The starting design was a 67-residue minibinder against a DUF938 domain-containing protein from Eutetramitia.

Starting design: MPKRVRSFSLKEAKAIVKAAKKEGKLDYFDVDDFDDDDDDDFDDDDDDGYLYYILVILAVLVIYLFR

Target: MSFSSNYSEAAERNKEPIRQNSSSRRILEIASGYGQHVSHFARSFPSYEFQPSELTSQSFESIVERCKDLNNVQAPIIVDISQEWEEVINHLKEEGANGLDNSTKFHSIIAINLLHISPWKTTLMLMQNASQLLQDNNEEGGYLFIYGPFNVNHEFTSEGNKNFDEHLKSRCEEWGIRDVQDVEKEANLYGLKLLERISMPANNFTLVFKKMSTSKIE

A model of the two together, with the target as the first chain:
């Protein structure tokens, strides 16, 4: 699948050095599924550019179809967020994907329903990679948004979540509902500070992390 | 350690998104079309769980994308 869904934007940007500074309006979505969330976000926020991604290309046709009337959605790319980012970039180069290199930064990163249907390593690497990918505190943005079910203080917040956790572990031993405090502890190691824990329907949460600047150079 | 625990009713999330639309921060999304002509039941815990969580996520995004 080629990168062509945003043809008019690409043509307009091809010689604008200011576009690097405008990249502060780019949002990466990890595990975009069939594009059901990114299509809503992109429609709602036309001044932001959205980069959907998935572990495989299986859902890319669905993402493209849902976003076909939007001019602010990049073609989906393969991202295994559990890998070092350099490996992700190398894979993208091999497939001829455009626009991403080691200097690319994002205003924000969104991950919906990822952490509990993946090994704990995915959470660890998400924090490491997000810290690398997010623009720093000297510029606006730098947010990581994570939505899903979570335990709090190592306790299930509902019987439904306890049953769901058992189901997840029956499907894959390494899957399971993660705990907010464990996720926060890992994020802190990479300079990502939890700003808010927002209660959502069905005993889910949205966690909002902010990348804290490490720059001390004047 | 952050102790900020926040929750939004559907009504509060709608209000945030509507205000952002009025301020020009959000386009192409019409909260009133999202669930409105049906049943504004008098409980904030109704309906469409899909619509509810999407609307709350949008409200969160408004807060942080336009801080």
């Amino acid at each position: 699948m080629s990168f062509s869904s945003n043809y008019s934007e690409a043509a307009e940007r091809n010689k604008e050095p200011i576009r690097q500074n405008s990249s502060s309006r780019r949002i990466l979505e990890i595990a975009s599924g069939y594009g059901q969330h990114v299509s809503h976000f992109a429609r709602s926020f036309p001044s932001y550019e959205f980069q959907p991604s998935e572990l495989t290309s299986q859902s890319f046709e669905s993402i493209v179809e849902r976003c076909k009337d939007l001019n602010n959605v990049q073609a989906p790319i393969i991202v295994d967020i559990s890998q070092e980012w350099e490996e992700v970039i190398n894979h993208l180069k091999e497939e001829g994907a455009n626009g991403l290199d080691n200097s690319t930064k994002f205003h924000s990163i969104i991950a919906i329903n990822l952490l509990h249907i993946s090994p704990w390593k995915t959470t660890l690497m998400l924090m490491q990679n997000a810290s690398q990918l997010l623009q720093d505190n000297n510029e606006e943005g730098g947010y990581l948004f994570i939505y899903g079910p979570f335990n709090v203080n190592h306790e299930f917040t509902s019987e439904g979540n306890k049953n769901f956790d058992e189901h997840l572990k029956s499907r894959c031993e390494e899957w399971g509902i993660r705990d907010v405090q464990d996720v926060e502890k890992e994020a802190n190691l990479y300079g990502l500070k939890l700003l808010e824990r927002i209660s959502m329907p069905a005993n889910n949460f949205t966690l909002v992390f902010k990348k804290m600047s490490t720059s001390k150079i004047e | 350690m952050p102790k900020r625990v926040r929750s939004f009713s559907l009504k509060e999330a709608k209000a945030i998104v509507k205000a952002a639309k009025k301020e020009g921060k959000l386009d192409y999304f019409d909260v009133d079309d999202f669930d409105d002509d049906d049943d504004d039941d008098f409980d904030d815990d109704d309906d469409d769980g899909y619509l509810y969580y999407i609307l709350v996520i949008l409200a969160v995004l408004v807060i942080y994308l336009f801080r």

All structures and binding effects were computed, not measured. The binder's second helix lay across a largely hydrophobic surface that included target F41, F45, F145 and Y147. Its first strand paired with the target backbone at R197 and S199, while the loop around binder L26 and D27 rested against target S44, F45 and P46.

## Mutant 1: F8W, F29A

For the F8W and F29A variant, predicted binding was on par with the starting design's. Tryptophan lay against target I198 as phenylalanine had, so the larger ring found no new partner. Alanine gave up only a faint contact with target S44. The start remained the working design.

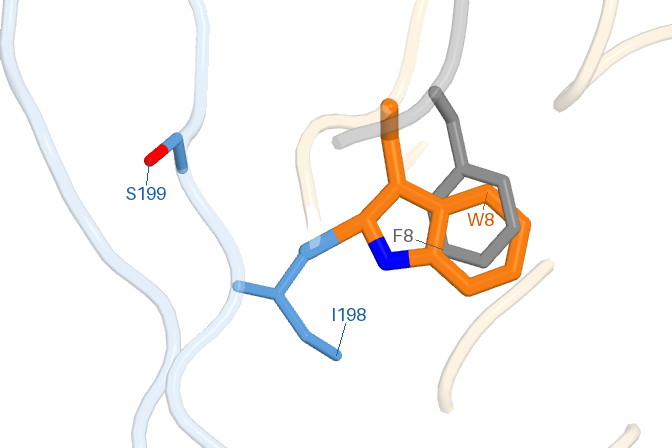
Binder F8W beside target I198 and S199, with the old side chain gray, the new one orange and target residues blue. Dashes in these pictures mark polar contacts in a single prediction; a bond that most other predictions lack is treated as absent in the text.

## Mutant 2: V5I

Modelled affinity following V5I was maintained. Valine had only grazed target R197 and S199, and the longer isoleucine settled against R197. The closer fit brought no clear benefit and was not kept.

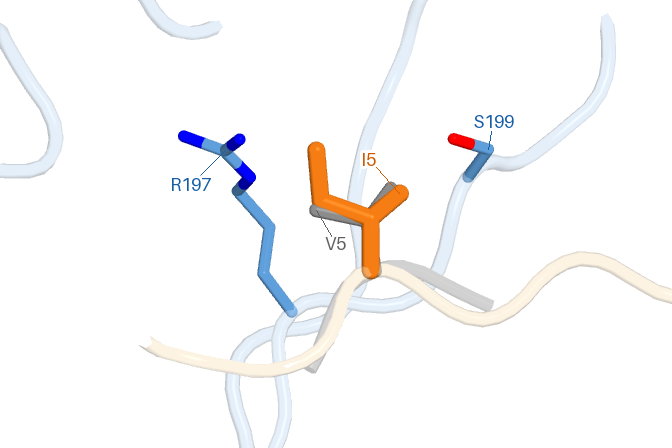
Binder V5I with target R197 and S199.

## Mutant 3: R4F, L26S, I57L, L58Y

With R4F, L26S, I57L and L58Y in place, the target was predicted to be engaged far worse than by the working design. No reliable pose emerged. Binder L26 and L58 had both touched target F45, and binder I57 and L58 had met target F41. A small polar serine and a bulky tyrosine may have spoiled that nonpolar fit, but no single mutation could be blamed.

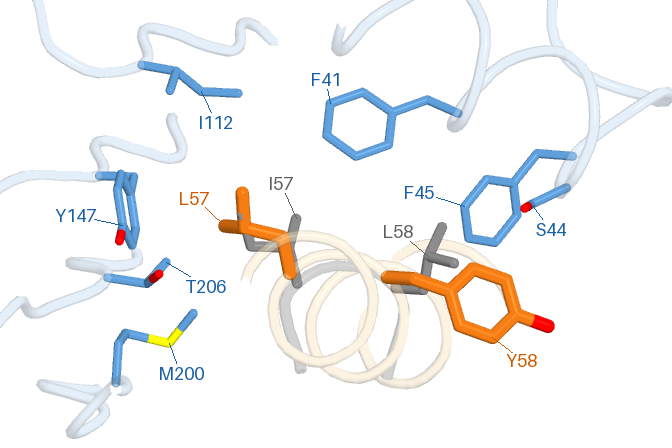
Binder I57L and L58Y among target F41, F45, Y147 and M200.

## Mutant 4: M1V, R6Y, K25F, F34N

Computed for M1V, R6Y, K25F and F34N: far weaker binding, with no dependable placement of the binder. Of the replaced residues, only R6 had made substantial contacts, including a salt bridge to target E196. Tyrosine cannot supply that charge, a plausible cause, although R6Y was not tested alone.

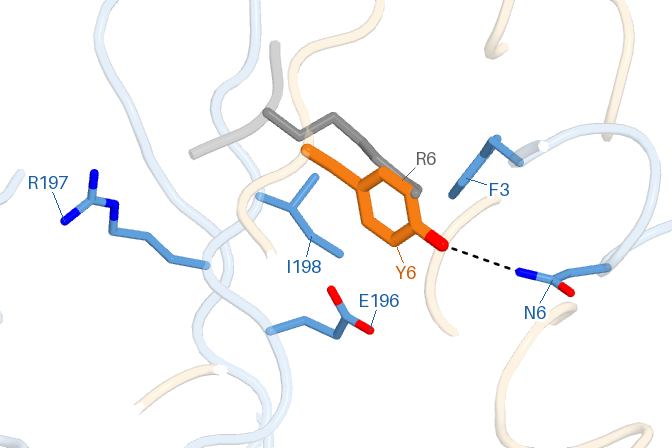
Binder R6Y near target E196, R197 and I198.

## Mutant 5: S7L, L58S, V62I, F66W

For the S7L, L58S, V62I and F66W variant, binding was expected to be far weaker than the working design's, and the pose was too uncertain to read. Binder L58, V62 and F66 had all leaned on target F45. Stripping nonpolar surface from one while enlarging the others could have disrupted this cluster, though S7L may also have contributed.

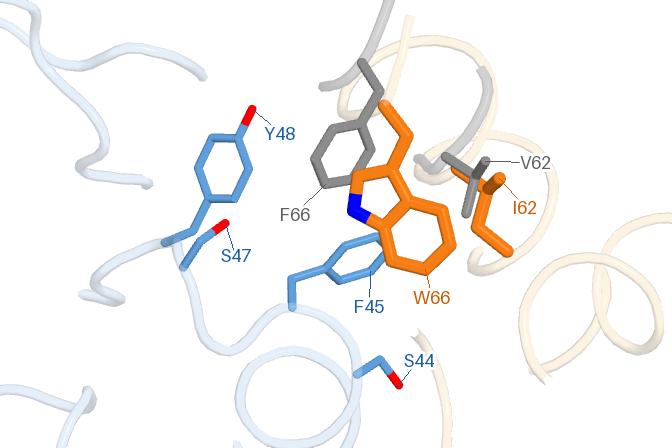
Binder F66W and V62I by target S44, F45, S47 and Y48.

## Mutant 6: R4Q, V5I

Predicted affinity following R4Q and V5I held level with the working design. Arginine had rested on target E196 and made a backbone hydrogen bond to R197, whereas glutamine only skimmed both. Binder I5 again met target R197. Neither mutation was adopted.

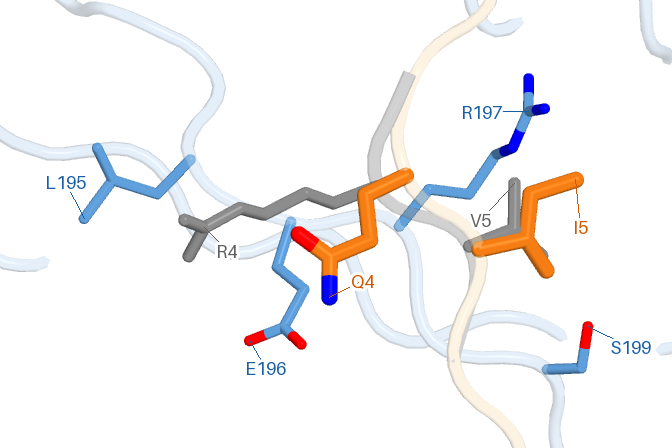
Binder R4Q and V5I along target L195, E196, R197 and S199.

## Mutant 7: K3F

With K3F in place, the modelled target was engaged better than by the working design. The lysine, in the loop just before the binder's strand, had made no lasting contact. Phenylalanine reached target E184, L194, L195 and R197, and binder R4 gained a salt bridge to target E196. The ring probably suited the leucines and the nonpolar stems of the charged side chains, anchoring this end of the strand. This mutant became the working design.

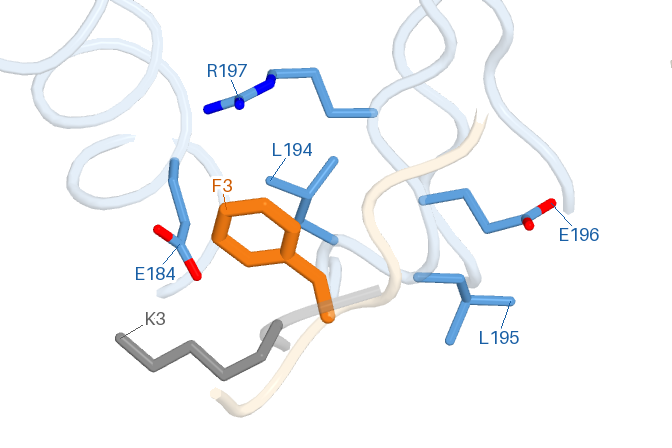
Binder K3F, with the old binder laid onto the new pose, beside target E184, L194, L195 and R197.

## Mutant 8: F8M, V56Y

Computed for F8M and V56Y: tighter binding to the target. Methionine preserved the contact with target I198 and added a backbone hydrogen bond to S199. On the binder's helix, tyrosine extended valine's contact with target M200 to P201 as well. Binder R6 gained target I198, binder I57 shifted from target M200 to I112, and binder Y53 lost target P201.

A flexible methionine may have eased strand pairing while the tyrosine ring covered the proline, but their contributions were not separated. Both were carried forward.

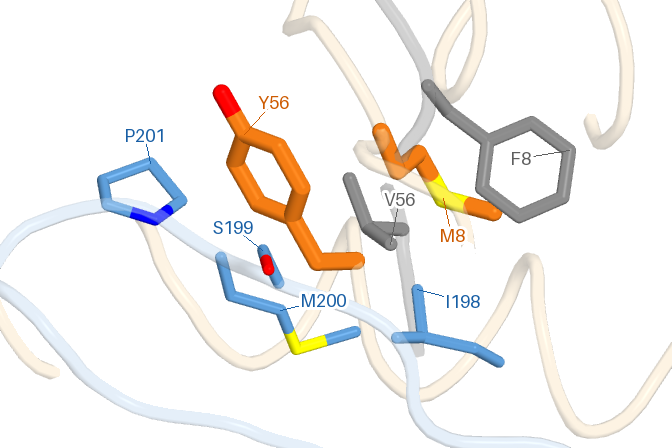
Binder F8M and V56Y against target I198, S199, M200 and P201.

## Mutant 9: F3W, R4Y, R6H, K25I

For the F3W, R4Y, R6H and K25I variant, expected binding was weaker than the working design's. Tryptophan retained phenylalanine's partners and added a hydrogen bond to target E184, while binder position 25 stayed peripheral. Strand pairing survived, but binder Y4 no longer lay on target E196, and binder H6 offered it a hydrogen bond in place of a salt bridge. Binder L65 also lost target F45. Removing both arginines beside the glutamate was a likely cost.

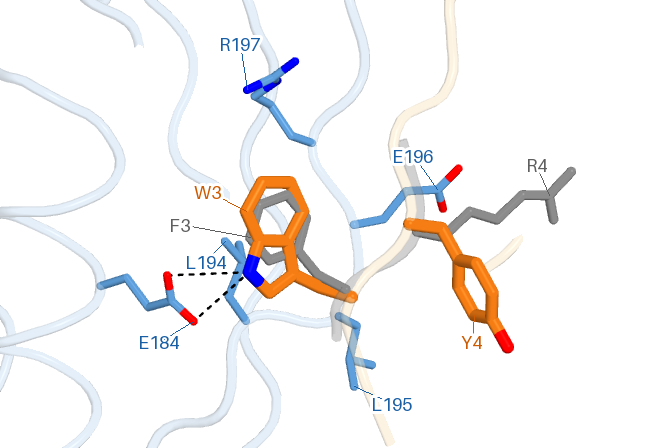
Binder F3W and R4Y near target E184, L194, L195, E196 and R197.

## Mutant 10: D27E, D41Y, F42Y, Y53E

Predicted affinity following D27E, D41Y, F42Y and Y53E increased over the working design. Binder E27 held target S44 and P46 as aspartate had, and the new loop tyrosines merely brushed target P201 and A202. Binder E53 gave up the ring's packing against target H37 but kept the hydrogen bond to it, stayed against target Y147 and added a hydrogen bond to target N113. Elsewhere, binder M8 gained target M200 and binder L65 lost target F145.

A carboxylate can accept hydrogen bonds from both histidine and asparagine, which may explain the gain, though Y53E was not isolated. All four mutations entered the working design.

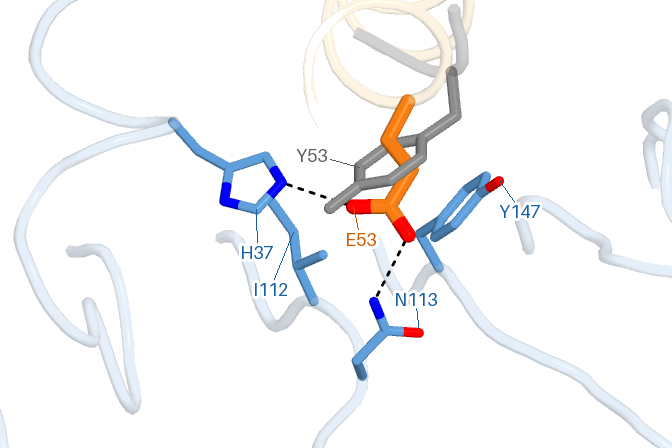
Binder Y53E with target H37, I112, N113 and Y147.

## Mutant 11: D44P

With D44P in place, the target was predicted to be engaged as well as by the working design. Neither residue at this loop position made a stable contact. Binder L65 regained target F145 without evident benefit, and the proline was left out.

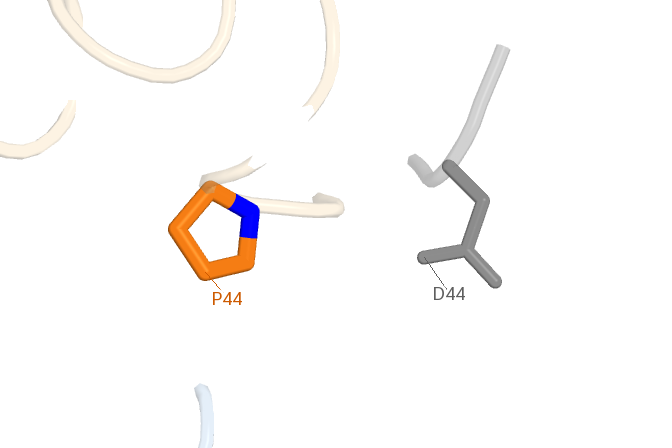
Binder D44P, with the old binder laid onto the new pose and no target residue near enough to draw.

## Mutant 12: Y50L

Computed for Y50L: essentially unaltered binding. Leucine kept the tyrosine's contact with target Q36 and added H37, while binder M8 lost target M200. This end of the helix apparently did not require a ring, but Y50 stayed.

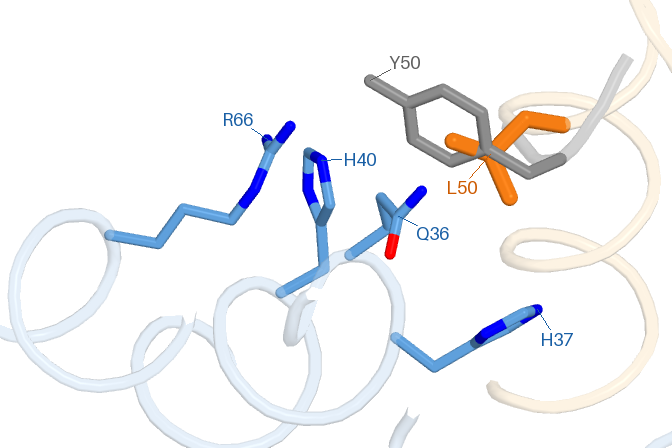
Binder Y50L near target Q36, H37, H40 and R66.

## Mutant 13: F3L, K25E, L26W, Y50D

For the F3L, K25E, L26W and Y50D variant, binding was expected to be weaker than the working design's. Binder L3 touched target L194 and E196 but lost E184, L195 and R197. Binder W26 lost target F45, binder E25 made no lasting contact, and binder D50 only grazed target Q36 and H37.

Binder M1 and S7 picked up contacts, but M8 lost its packing and E27 its backbone hydrogen bond to target S44. The penalty may therefore have been spread across several sites.

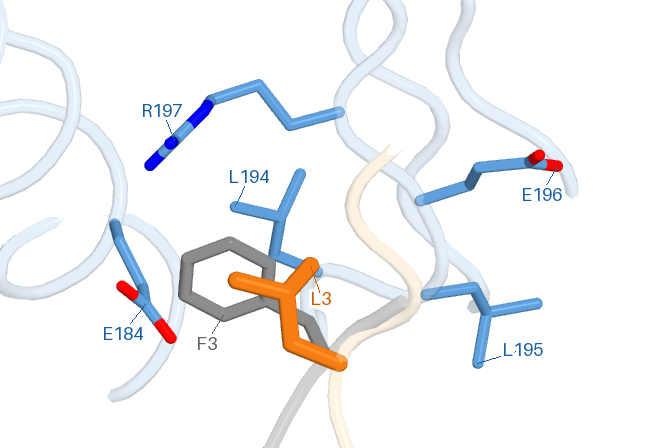
Binder F3L beside target E184, L194, L195, E196 and R197.

## Mutant 14: L26V, L58I

Modelled affinity following L26V and L58I was maintained. Valine still met target S44 and F45, and isoleucine still met target F41 and F45. Both sites seemed to tolerate a different aliphatic shape, and the working design was unchanged.

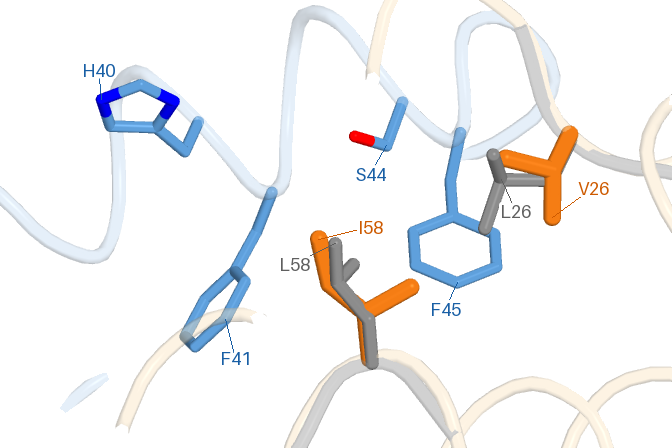
Binder L58I and L26V by target H40, F41, S44 and F45.

## Mutant 15: Y28G, Y42F, I54V, Y64N

With Y28G, Y42F, I54V and Y64N in place, predicted engagement was about equal to the working design's. Glycine abandoned target H40 and R43, phenylalanine lost a slight touch on target A202, and valine lost target F41. Asparagine kept target Y143 and F145 but lost V208 and the hydrogen bond to E196. Binder M8 also left target I198, while binder E27 gained a hydrogen bond to target S44. The contacts did not explain why these losses were tolerated, and the mutations were not kept.

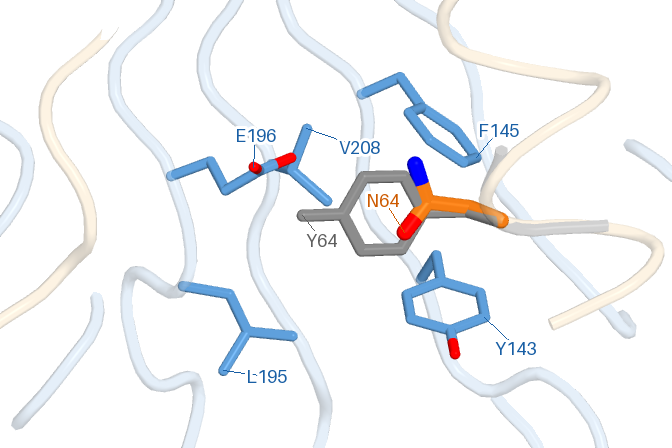
Binder Y64N among target Y143, F145, E196 and V208.

## Mutant 16: Y41I

Computed for Y41I: much the same binding. This loop residue exchanged a glancing contact with target P201 for one with A202, suggesting that its ring mattered little. The working design retained Y41.

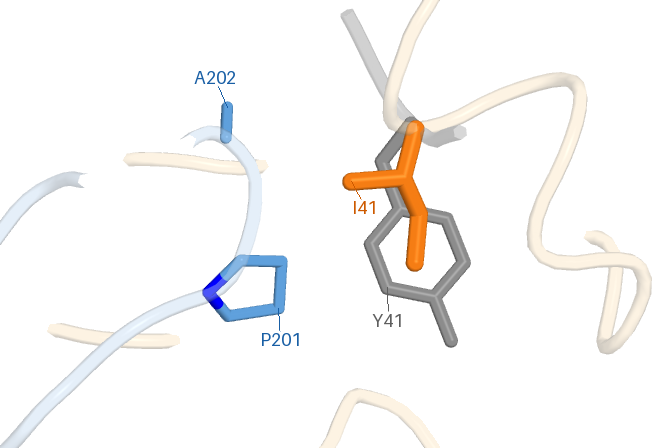
Binder Y41I near target P201 and A202.

## Mutant 17: Y50L, I57L

For the Y50L and I57L variant, expected binding was on par with the working design's. Binder L50 again added target H37, and binder L57 kept target F41 and Y147 but lost I112. Binder E53 moved a hydrogen bond from target N113 to Y147, while binder L58 gained some packing and M8 and Y28 lost some. These exchanges may have balanced out, and neither mutation was adopted.

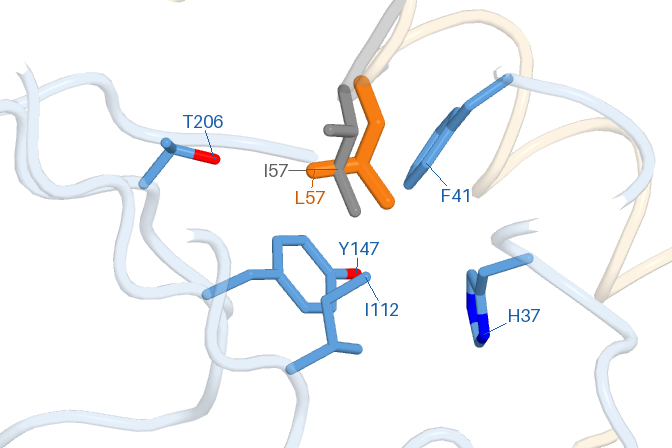
Binder I57L with target H37, F41, I112, Y147 and T206.

## Mutant 18: E27T, Y50N, L51K, L65V

Predicted affinity following E27T, Y50N, L51K and L65V decreased relative to the working design. Threonine preserved the contacts with target S44 and P46, but asparagine scarcely reached target Q36, and lysine lost target H40. Valine held on to target Y48 while trading I27 and F45 for H107 and F145. Among other shifts, binder F3 lost target E184 and binder M8 lost target M200. Poorer nonpolar coverage at both ends of the helix was a possible cause.

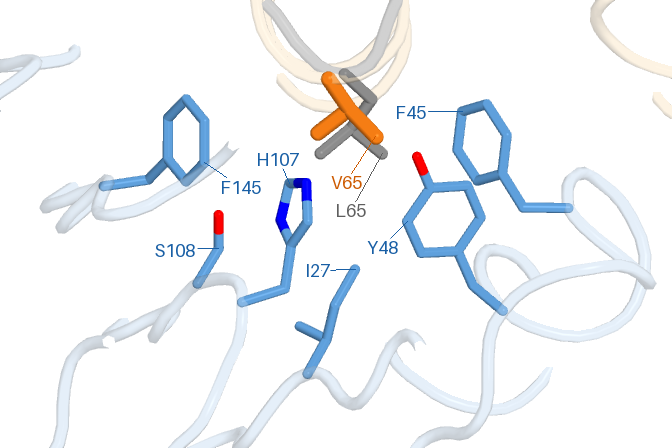
Binder L65V among target I27, F45, Y48, H107 and F145.

## What the predictions favored

The best design was mutant 10, which carried K3F, F8M, D27E, D41Y, F42Y, Y53E and V56Y. It was predicted to bind far better than the start, with a confidently modelled interface.

Final design: MPFRVRSMSLKEAKAIVKAAKKEGKLEYFDVDDFDDDDDDYYDDDDDDGYLYEILYILAVLVIYLFR

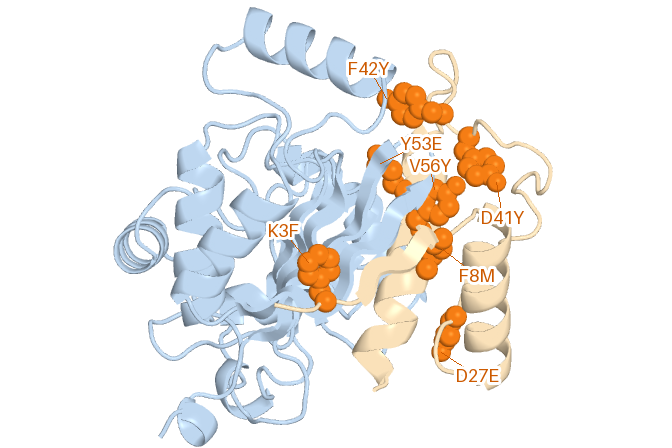
The final complex, with the target pale blue, the binder pale orange and side chains that differ from the start as orange spheres.

The predictions favored a strand paired along target L195 to S199, with an aromatic ring at binder position 3, the only gain traced to a single mutation. Arginine at binder position 6 complemented target E196. Methionine at binder position 8 and tyrosine at 56 were favored as a pair, covering target I198, M200 and P201.

On the binder's helix, nonpolar side chains at 57, 58, 61, 62, 65 and 66 covered the surface around target F41 and F45, supported by an aliphatic residue at binder position 26. Glutamate at binder position 53 appeared to suit the polar site by target H37 and N113. Conservative swaps at binder 26, 54, 57 and 58 were tolerated, as were larger changes at 28, 41, 44 and 64.

The changes to avoid appeared only in combinations, so each remained a suspect: removing binder R6, shrinking binder F3 or L65, introducing small polar or charged residues at binder 50 and 51, and placing polar or much bulkier side chains against target F45.